Fitting a nanobody to the helices of a small fish protein

A phenylalanine stands out from one of the helices of the SH3 domain-binding glutamic acid-rich-like protein of teleost fish. It shares that surface with other aromatic rings and a scattering of glutamates and glutamines, and this mixed patch is the target for a ranked series of nanobody mutants. Nothing here has been measured: the structures and the effects on binding are all computed predictions.

The target sequence: MSVVVYFSSAGGSREVKQQQNEIFQFLDAKKIIYRTLDITQSPDLKDEMRKKVGNPSAIPPQVFNGDKYCGDYQAFFNAVEDGKPEKFFKL

The starting nanobody: QVQLVESGGALVQPGGSLRLSCAASGFTFSTSYMRWYRQAPGKEREWVAYIGAFSLYTSYEDSVKGRFTISRDDARNTVYLQMNSLKPEDTAVYYCAKLTFEDGRYEVASWGQGTQVTVSS

Residues are numbered sequentially along each chain, with no antibody numbering scheme, which makes the target's phenylalanine Phe77. The starting nanobody meets it with Tyr33 from its first binding loop, CDR1, and with Phe101 and Tyr106 from CDR3, while CDR2 lies along the target helix carrying Gln18 and Glu22. Each mutant is made from the best design so far, called the template, and compared with it.

The first mutant combines A53V in CDR2 with R105G in CDR3. The binder's Ala53 grazes the target's Val80, and its Arg105 just reaches the target's Glu15. This variant is predicted to lower affinity, and it is set aside. It has no reliable modelled position on the target, and such faint original contacts do not reveal which substitution is responsible.

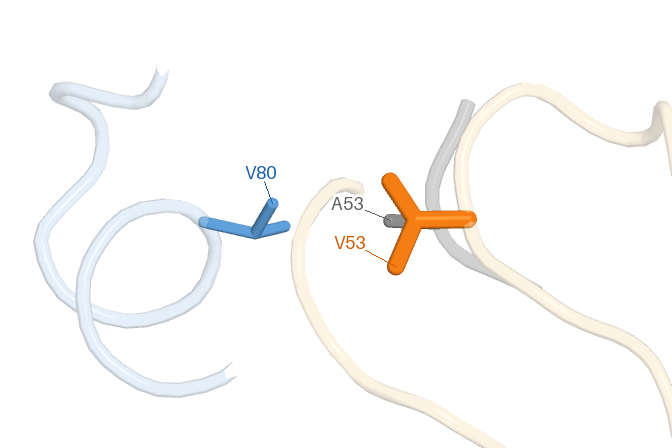
A53V beside the target's Val80, with the old side chain in gray, the new one in orange and the target in blue. Only one of the repeated predictions is pictured each time, with dashes for its possible hydrogen bonds; the text follows the consensus of the predictions, so the two can differ.

F101N puts a small amide in place of a CDR3 ring that rests against the target's Gln19, Tyr73, Gln74 and Phe77, in a residue whose backbone also hydrogen bonds to Gln74. Predicted affinity comes out far lower than the template's, and no convincing complex forms. Asparagine probably cannot cover the broad, partly aromatic surface that the ring does. Phe101 stays.

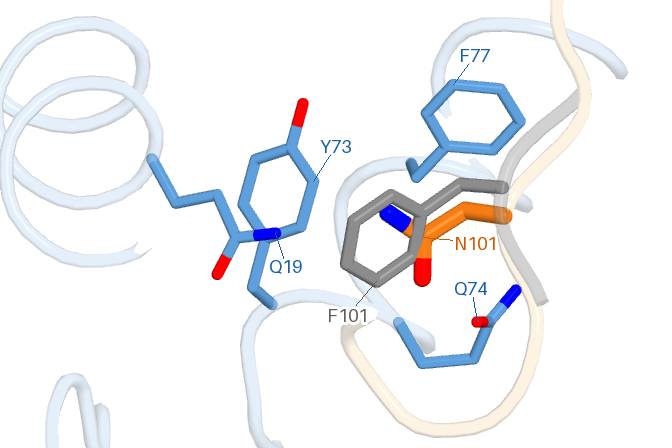
F101N among the target's Gln19, Tyr73, Gln74 and Phe77.

Nearby in CDR3, L99H changes a leucine that only brushes the target's Phe77 and Glu81. It is expected to weaken binding, so leucine is kept. The nanobody's placement becomes uncertain, which those light contacts hardly explain. Perhaps leucine supports the loop's shape in a way the more polar histidine cannot.

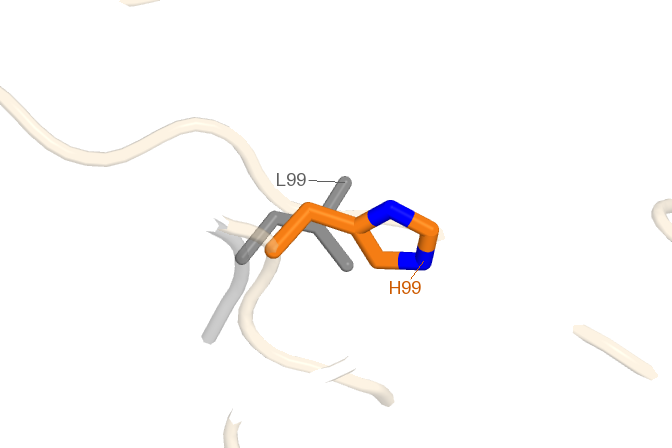
L99H, with no target residue near enough to be drawn.

Y106A trims a CDR3 tyrosine that hydrogen bonds to the target's Gln18 and Tyr73 and lies against Tyr73 and Phe77. Once it is introduced, the computed interaction weakens sharply, and the template stands. No dependable binding arrangement emerges. Alanine removes both the hydroxyl and the bulk, so this mutant alone cannot say which matters more.

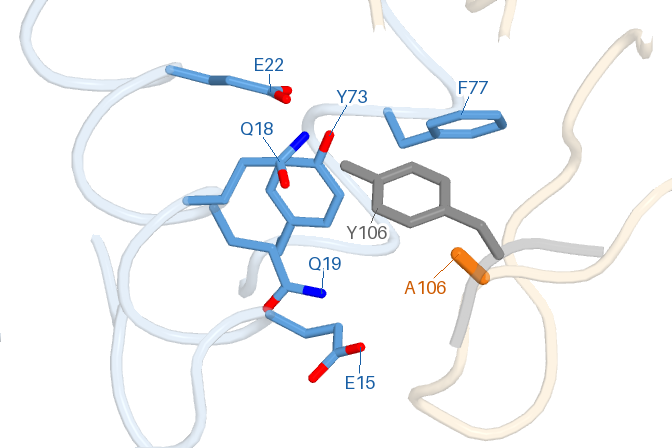
Y106A with the target's Gln18, Tyr73, Phe77 and their neighbors.

D103T removes a negative charge from CDR3, at an aspartate in glancing contact with the target's Gln74. In this binder it is predicted to be roughly neutral, and it is not carried forward. Threonine skims Gln74 just as lightly, suggesting that the interface depends little on this charge.

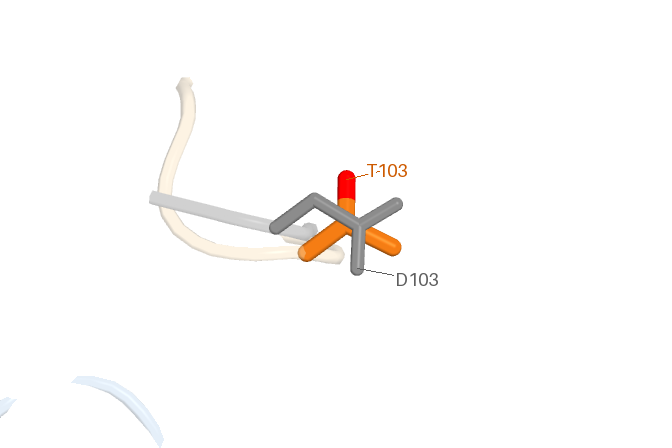
D103T, with no target residue within drawing range.

The next mutant pairs R105K with Y106F. Arg105 sits at the edge of the target's Glu15, while Tyr106 offers its ring to the target's Tyr73 and Phe77 and hydrogen bonds to Gln18 and Tyr73. The pair is modelled as roughly preserving affinity, leaving the template unchanged. Lys105 makes no lasting contact, and Phe106 keeps the ring contacts without the hydrogen bonds. Elsewhere, the binder's Tyr57 picks up the target's Gln25, and its Lys65 is no longer close to the target's similarly charged Arg14. The hydroxyl at 106 looks dispensable, at least in this pairing.

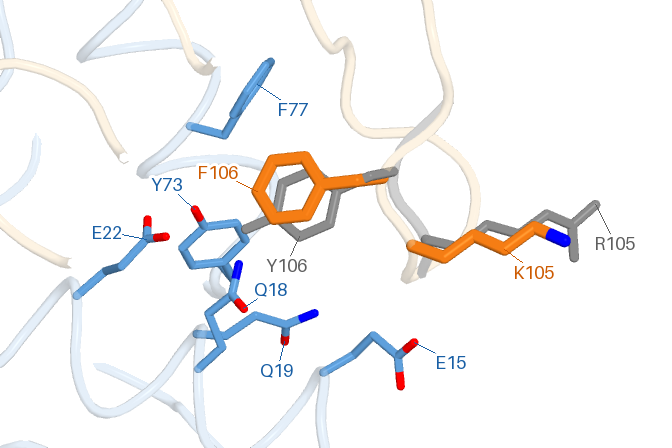
Y106F and R105K near the target's Glu15, Gln18, Tyr73 and Phe77.

Y106R swaps the same tyrosine, with its hold on the target's Gln18, Tyr73 and Phe77, for a long, positively charged side chain. Predicted affinity seems about the same as the template's, so tyrosine remains. Arg106 gives up Phe77 but still leans on Tyr73 and hydrogen bonds to it, and it forms salt bridges with the target's Glu15 and Glu22. The shifts at the binder's Tyr57 and Lys65 recur. Taken with alanine and phenylalanine, this suggests that the position needs a side chain large enough to reach Tyr73, backed by either aromatic packing or charge pairing.

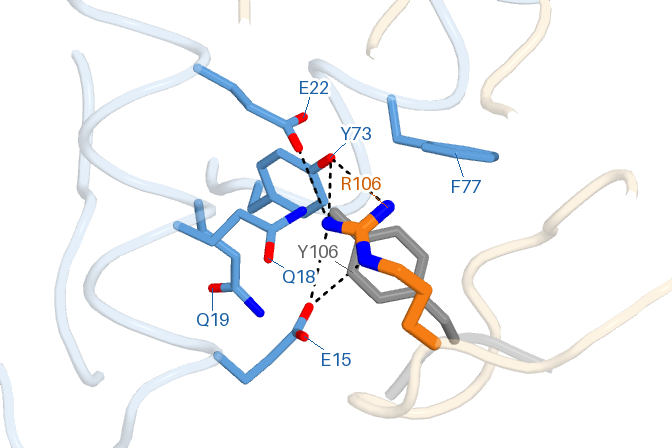
Y106R with the target's Glu15, Glu22, Tyr73 and Phe77.

Y57N in CDR2 comes together with G104E in CDR3. Tyr57 lies across the target's Gln18, Asn21 and Glu22, and Gly104 lightly meets its Glu15 and Gln19. The combination greatly weakens predicted binding and is dropped. With no trustworthy complex to inspect, either substitution could be responsible: asparagine removes a broad packing surface, while glutamate replaces a flexible glycine and brings negative charge toward Glu15.

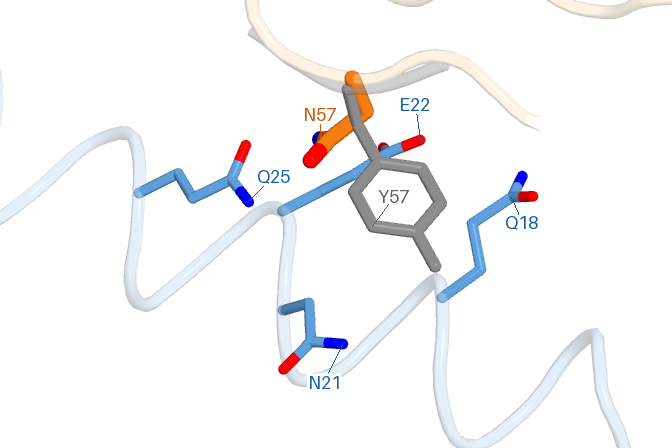
Y57N, laid onto the template's pose, beside the target's Gln18, Asn21, Glu22 and Gln25.

Another double mutant joins Y33F in CDR1 to T100R in CDR3. Tyr33 sits on the target's Phe77 and Val80, and Thr100 grazes Phe77. With both introduced, the modelled interaction strengthens, and this mutant becomes the template. Phe33 keeps the old contacts and adds the target's Glu22 and Glu81, Arg100 still only grazes Phe77, and the binder's Tyr50 loses a hydrogen bond to the target's Gln18. The ring may settle more easily without its hydroxyl, but this comparison cannot divide the credit.

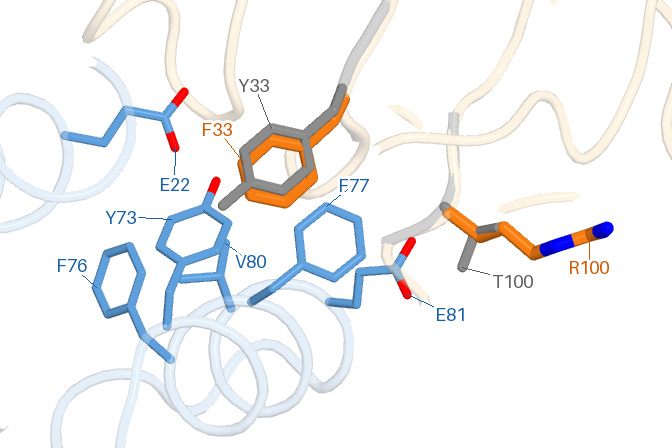
Y33F and T100R with the target's Glu22, Phe77, Val80, Glu81 and nearby residues.

S55G removes the side chain of a CDR2 serine that has no consistent contact with the target. It is a predicted improvement for binding and joins the template. Gly55 makes no steady contact either, but the binder's Tyr50 gains a hydrogen bond to the target's Tyr73 and its Leu56 reaches the target's Ala29, while Phe33 lets go of Glu81. Glycine allows backbone angles that other residues resist, so it may help the loop seat its neighbors.

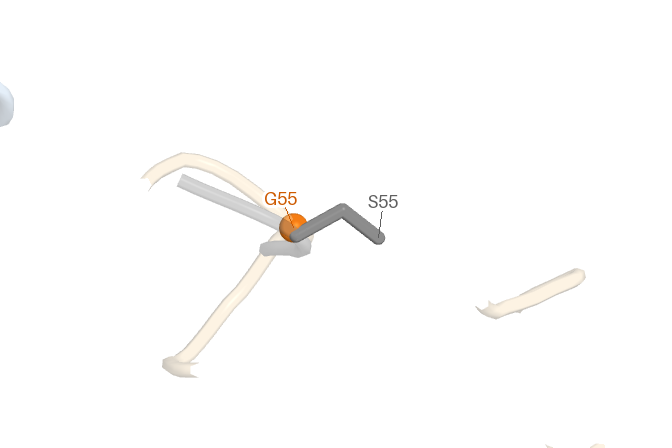
S55G, with no target residue close enough to appear.

Y50R replaces the CDR2 tyrosine that now hydrogen bonds to the target's Glu22 and Tyr73 and presses against Glu22. The variant is computed to lower affinity severely and is discarded. It finds no well-defined position on the target. Arginine beside a glutamate sounds attractive, but its length and shape probably cannot reproduce the fit of the tyrosine.

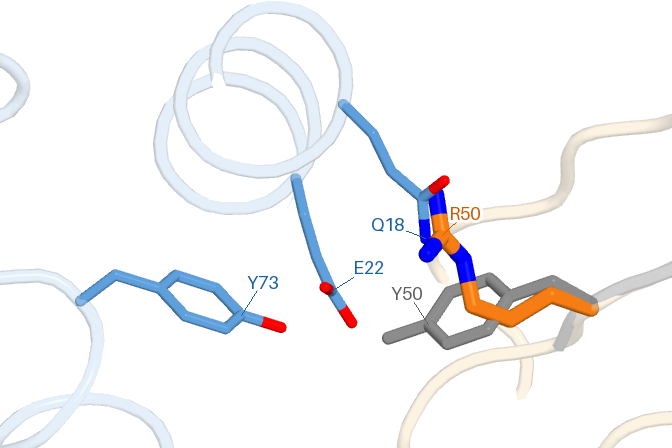
Y50R, laid onto the template's pose, with the target's Gln18, Glu22 and Tyr73.

R100T restores threonine where the binder's arginine skims the target's Phe77, leaving Phe33 in place. Predicted affinity appears lower than the template's, so Arg100 stays. Threonine touches Phe77 just as faintly. Elsewhere in the binder, Tyr50 loses its bond to the target's Tyr73, while Phe33 regains the target's Glu81 and Tyr106 bonds to its Glu22. Arginine therefore seems to contribute in its own right, though its direct contact does not explain how. A general attraction to this acidic surface is one possibility.

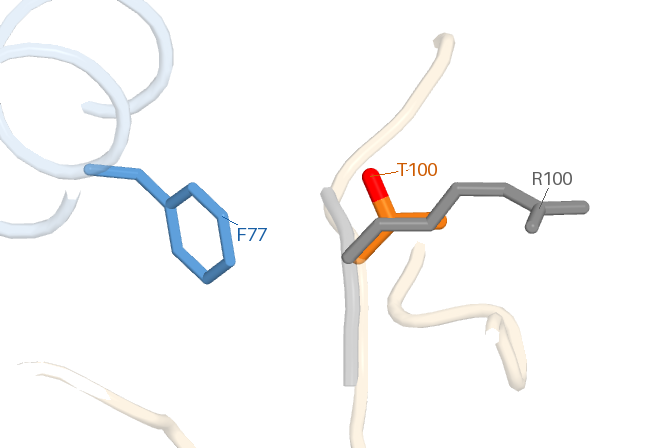
R100T next to the target's Phe77.

L56I moves the branch point of a CDR2 side chain resting on the target's Phe26 and Ala29. It improves predicted binding and is carried forward. Ile56 holds both contacts and adds the target's Gln25, so branching nearer the backbone may suit this stretch of helix.

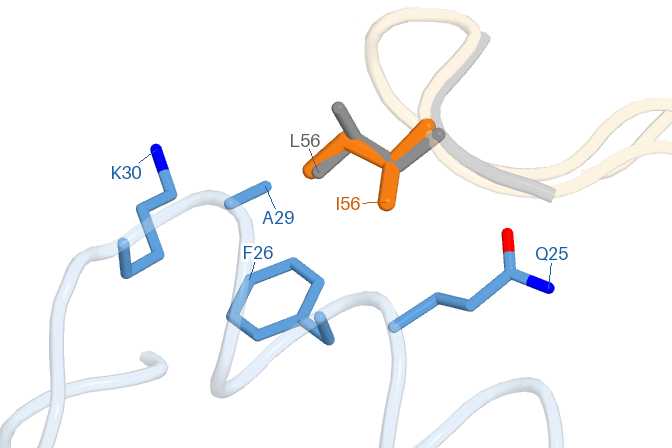
L56I against the target's Gln25, Phe26, Ala29 and Lys30.

G52K adds a long, charged side chain at a CDR2 glycine that just meets the target's Glu22. Once lysine is in place, the computed interaction is far weaker, and glycine is retained. The nanobody can no longer be placed with confidence. Most likely there is too little room here for lysine, whatever Glu22 might offer its charge.

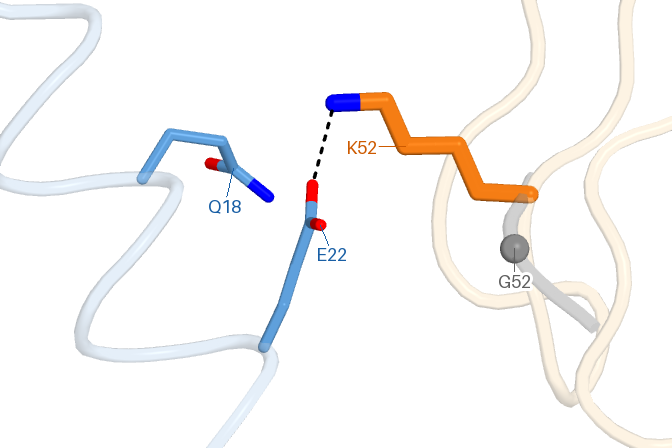
G52K near the target's Gln18 and Glu22.

Y50F takes only the hydroxyl from the CDR2 tyrosine that rests on the target's Glu22 and hydrogen bonds to Glu22 and Tyr73. It is a setback for predicted binding, so tyrosine stays. Phe50 still lies against Glu22 but makes neither bond. The binder's Phe33 also slips off Glu22, while its Tyr106 gains a hydrogen bond there. Since phenylalanine costs less than arginine, both the ring and its hydroxyl appear to matter.

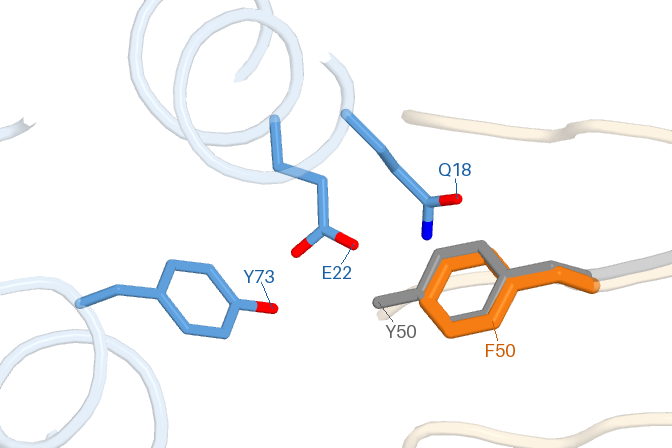
Y50F with the target's Gln18, Glu22 and Tyr73.

Y57G removes the CDR2 ring that now spans the target's Gln18, Asn21, Glu22 and Gln25. The variant is predicted to lower affinity greatly, and the template is unchanged. Gly57 manages only a backbone hydrogen bond to Gln25. The binder's Ser59 and Tyr106 gain bonds to Gln18 and Glu22 respectively, while Tyr50 loses its bond to the target's Tyr73. Scattered hydrogen bonds apparently cannot make up for a ring lying along the helix.

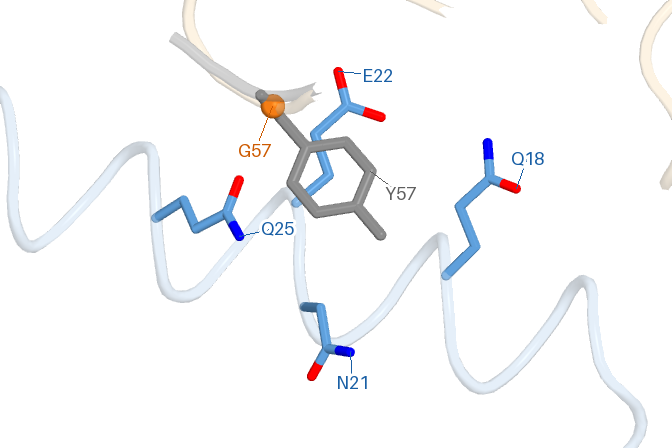
Y57G beside the target's Gln18, Asn21, Glu22 and Gln25.

I56L and Y57L put two leucines side by side in CDR2. Ile56 rests on the target's Gln25, Phe26 and Ala29, and Tyr57 on its Gln18, Asn21, Glu22 and Gln25. Computed affinity is far lower than the template's, and neither substitution is kept. Leu56 touches the same residues as isoleucine, but Leu57 holds only Asn21 and Glu22. The binder's Thr31 also trades the target's Glu81 for Val80, and Phe33 loses Glu22. Leucine at 56 has already ranked below isoleucine, and the shorter reach at 57 probably adds to that cost.

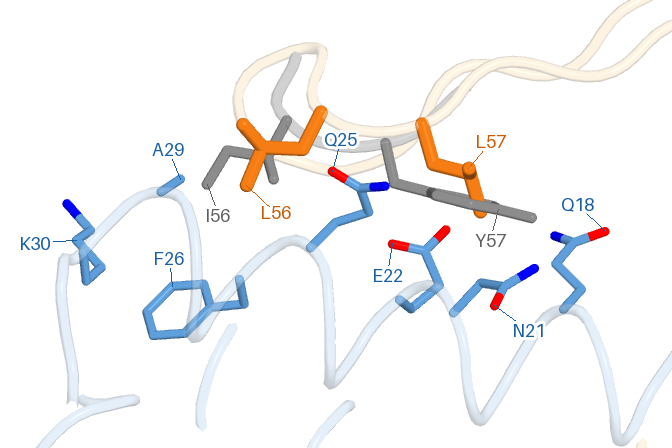
Y57L and I56L along the target's Gln18, Asn21, Glu22, Gln25, Phe26 and Ala29.

The best design overall carries Y33F, S55G, L56I and T100R. It is predicted to bind far better than the starting nanobody, through a confidently modelled interface.

Its sequence: QVQLVESGGALVQPGGSLRLSCAASGFTFSTSFMRWYRQAPGKEREWVAYIGAFGIYTSYEDSVKGRFTISRDDARNTVYLQMNSLKPEDTAVYYCAKLRFEDGRYEVASWGQGTQVTVSS

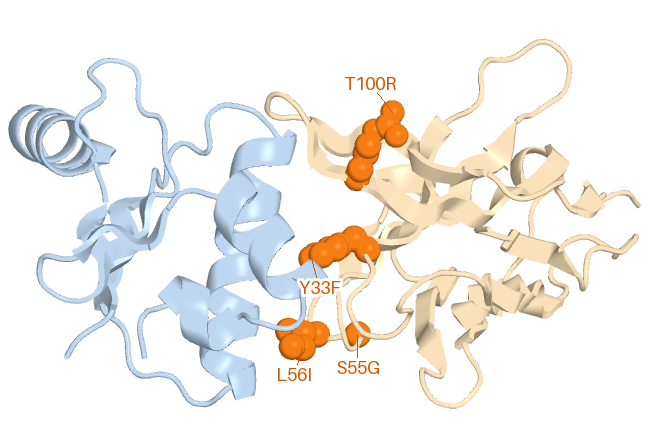
The whole final complex, with the target in pale blue, the binder in pale orange and the side chains that differ from the start as orange spheres.

The predictions favor a binder that lays aromatic rings across this target's helices. Around the target's Phe77, that means phenylalanine at binder positions 33 and 101 and a large side chain at 106 that reaches the target's Tyr73, where tyrosine, phenylalanine and arginine fare about equally. Along the target's helix from Gln18 to Ala29, they favor tyrosine at 50 for its ring and hydrogen bonds, isoleucine at 56 and a broad tyrosine ring at 57. The binder's Phe54 also rests on the target's Phe26, and its Thr31 and Lys98 hold the target's Glu81, though no mutant tests these positions. Glycine at 55 and arginine at 100 seem to help indirectly.

The predictions argue against shrinking the side chains at 57, 101 or 106, removing the hydroxyl at 50, or putting histidine at 99. They also disfavor arginine at 50 and lysine at 52: even beside the target's glutamates, a positive charge appears welcome only where its side chain fits.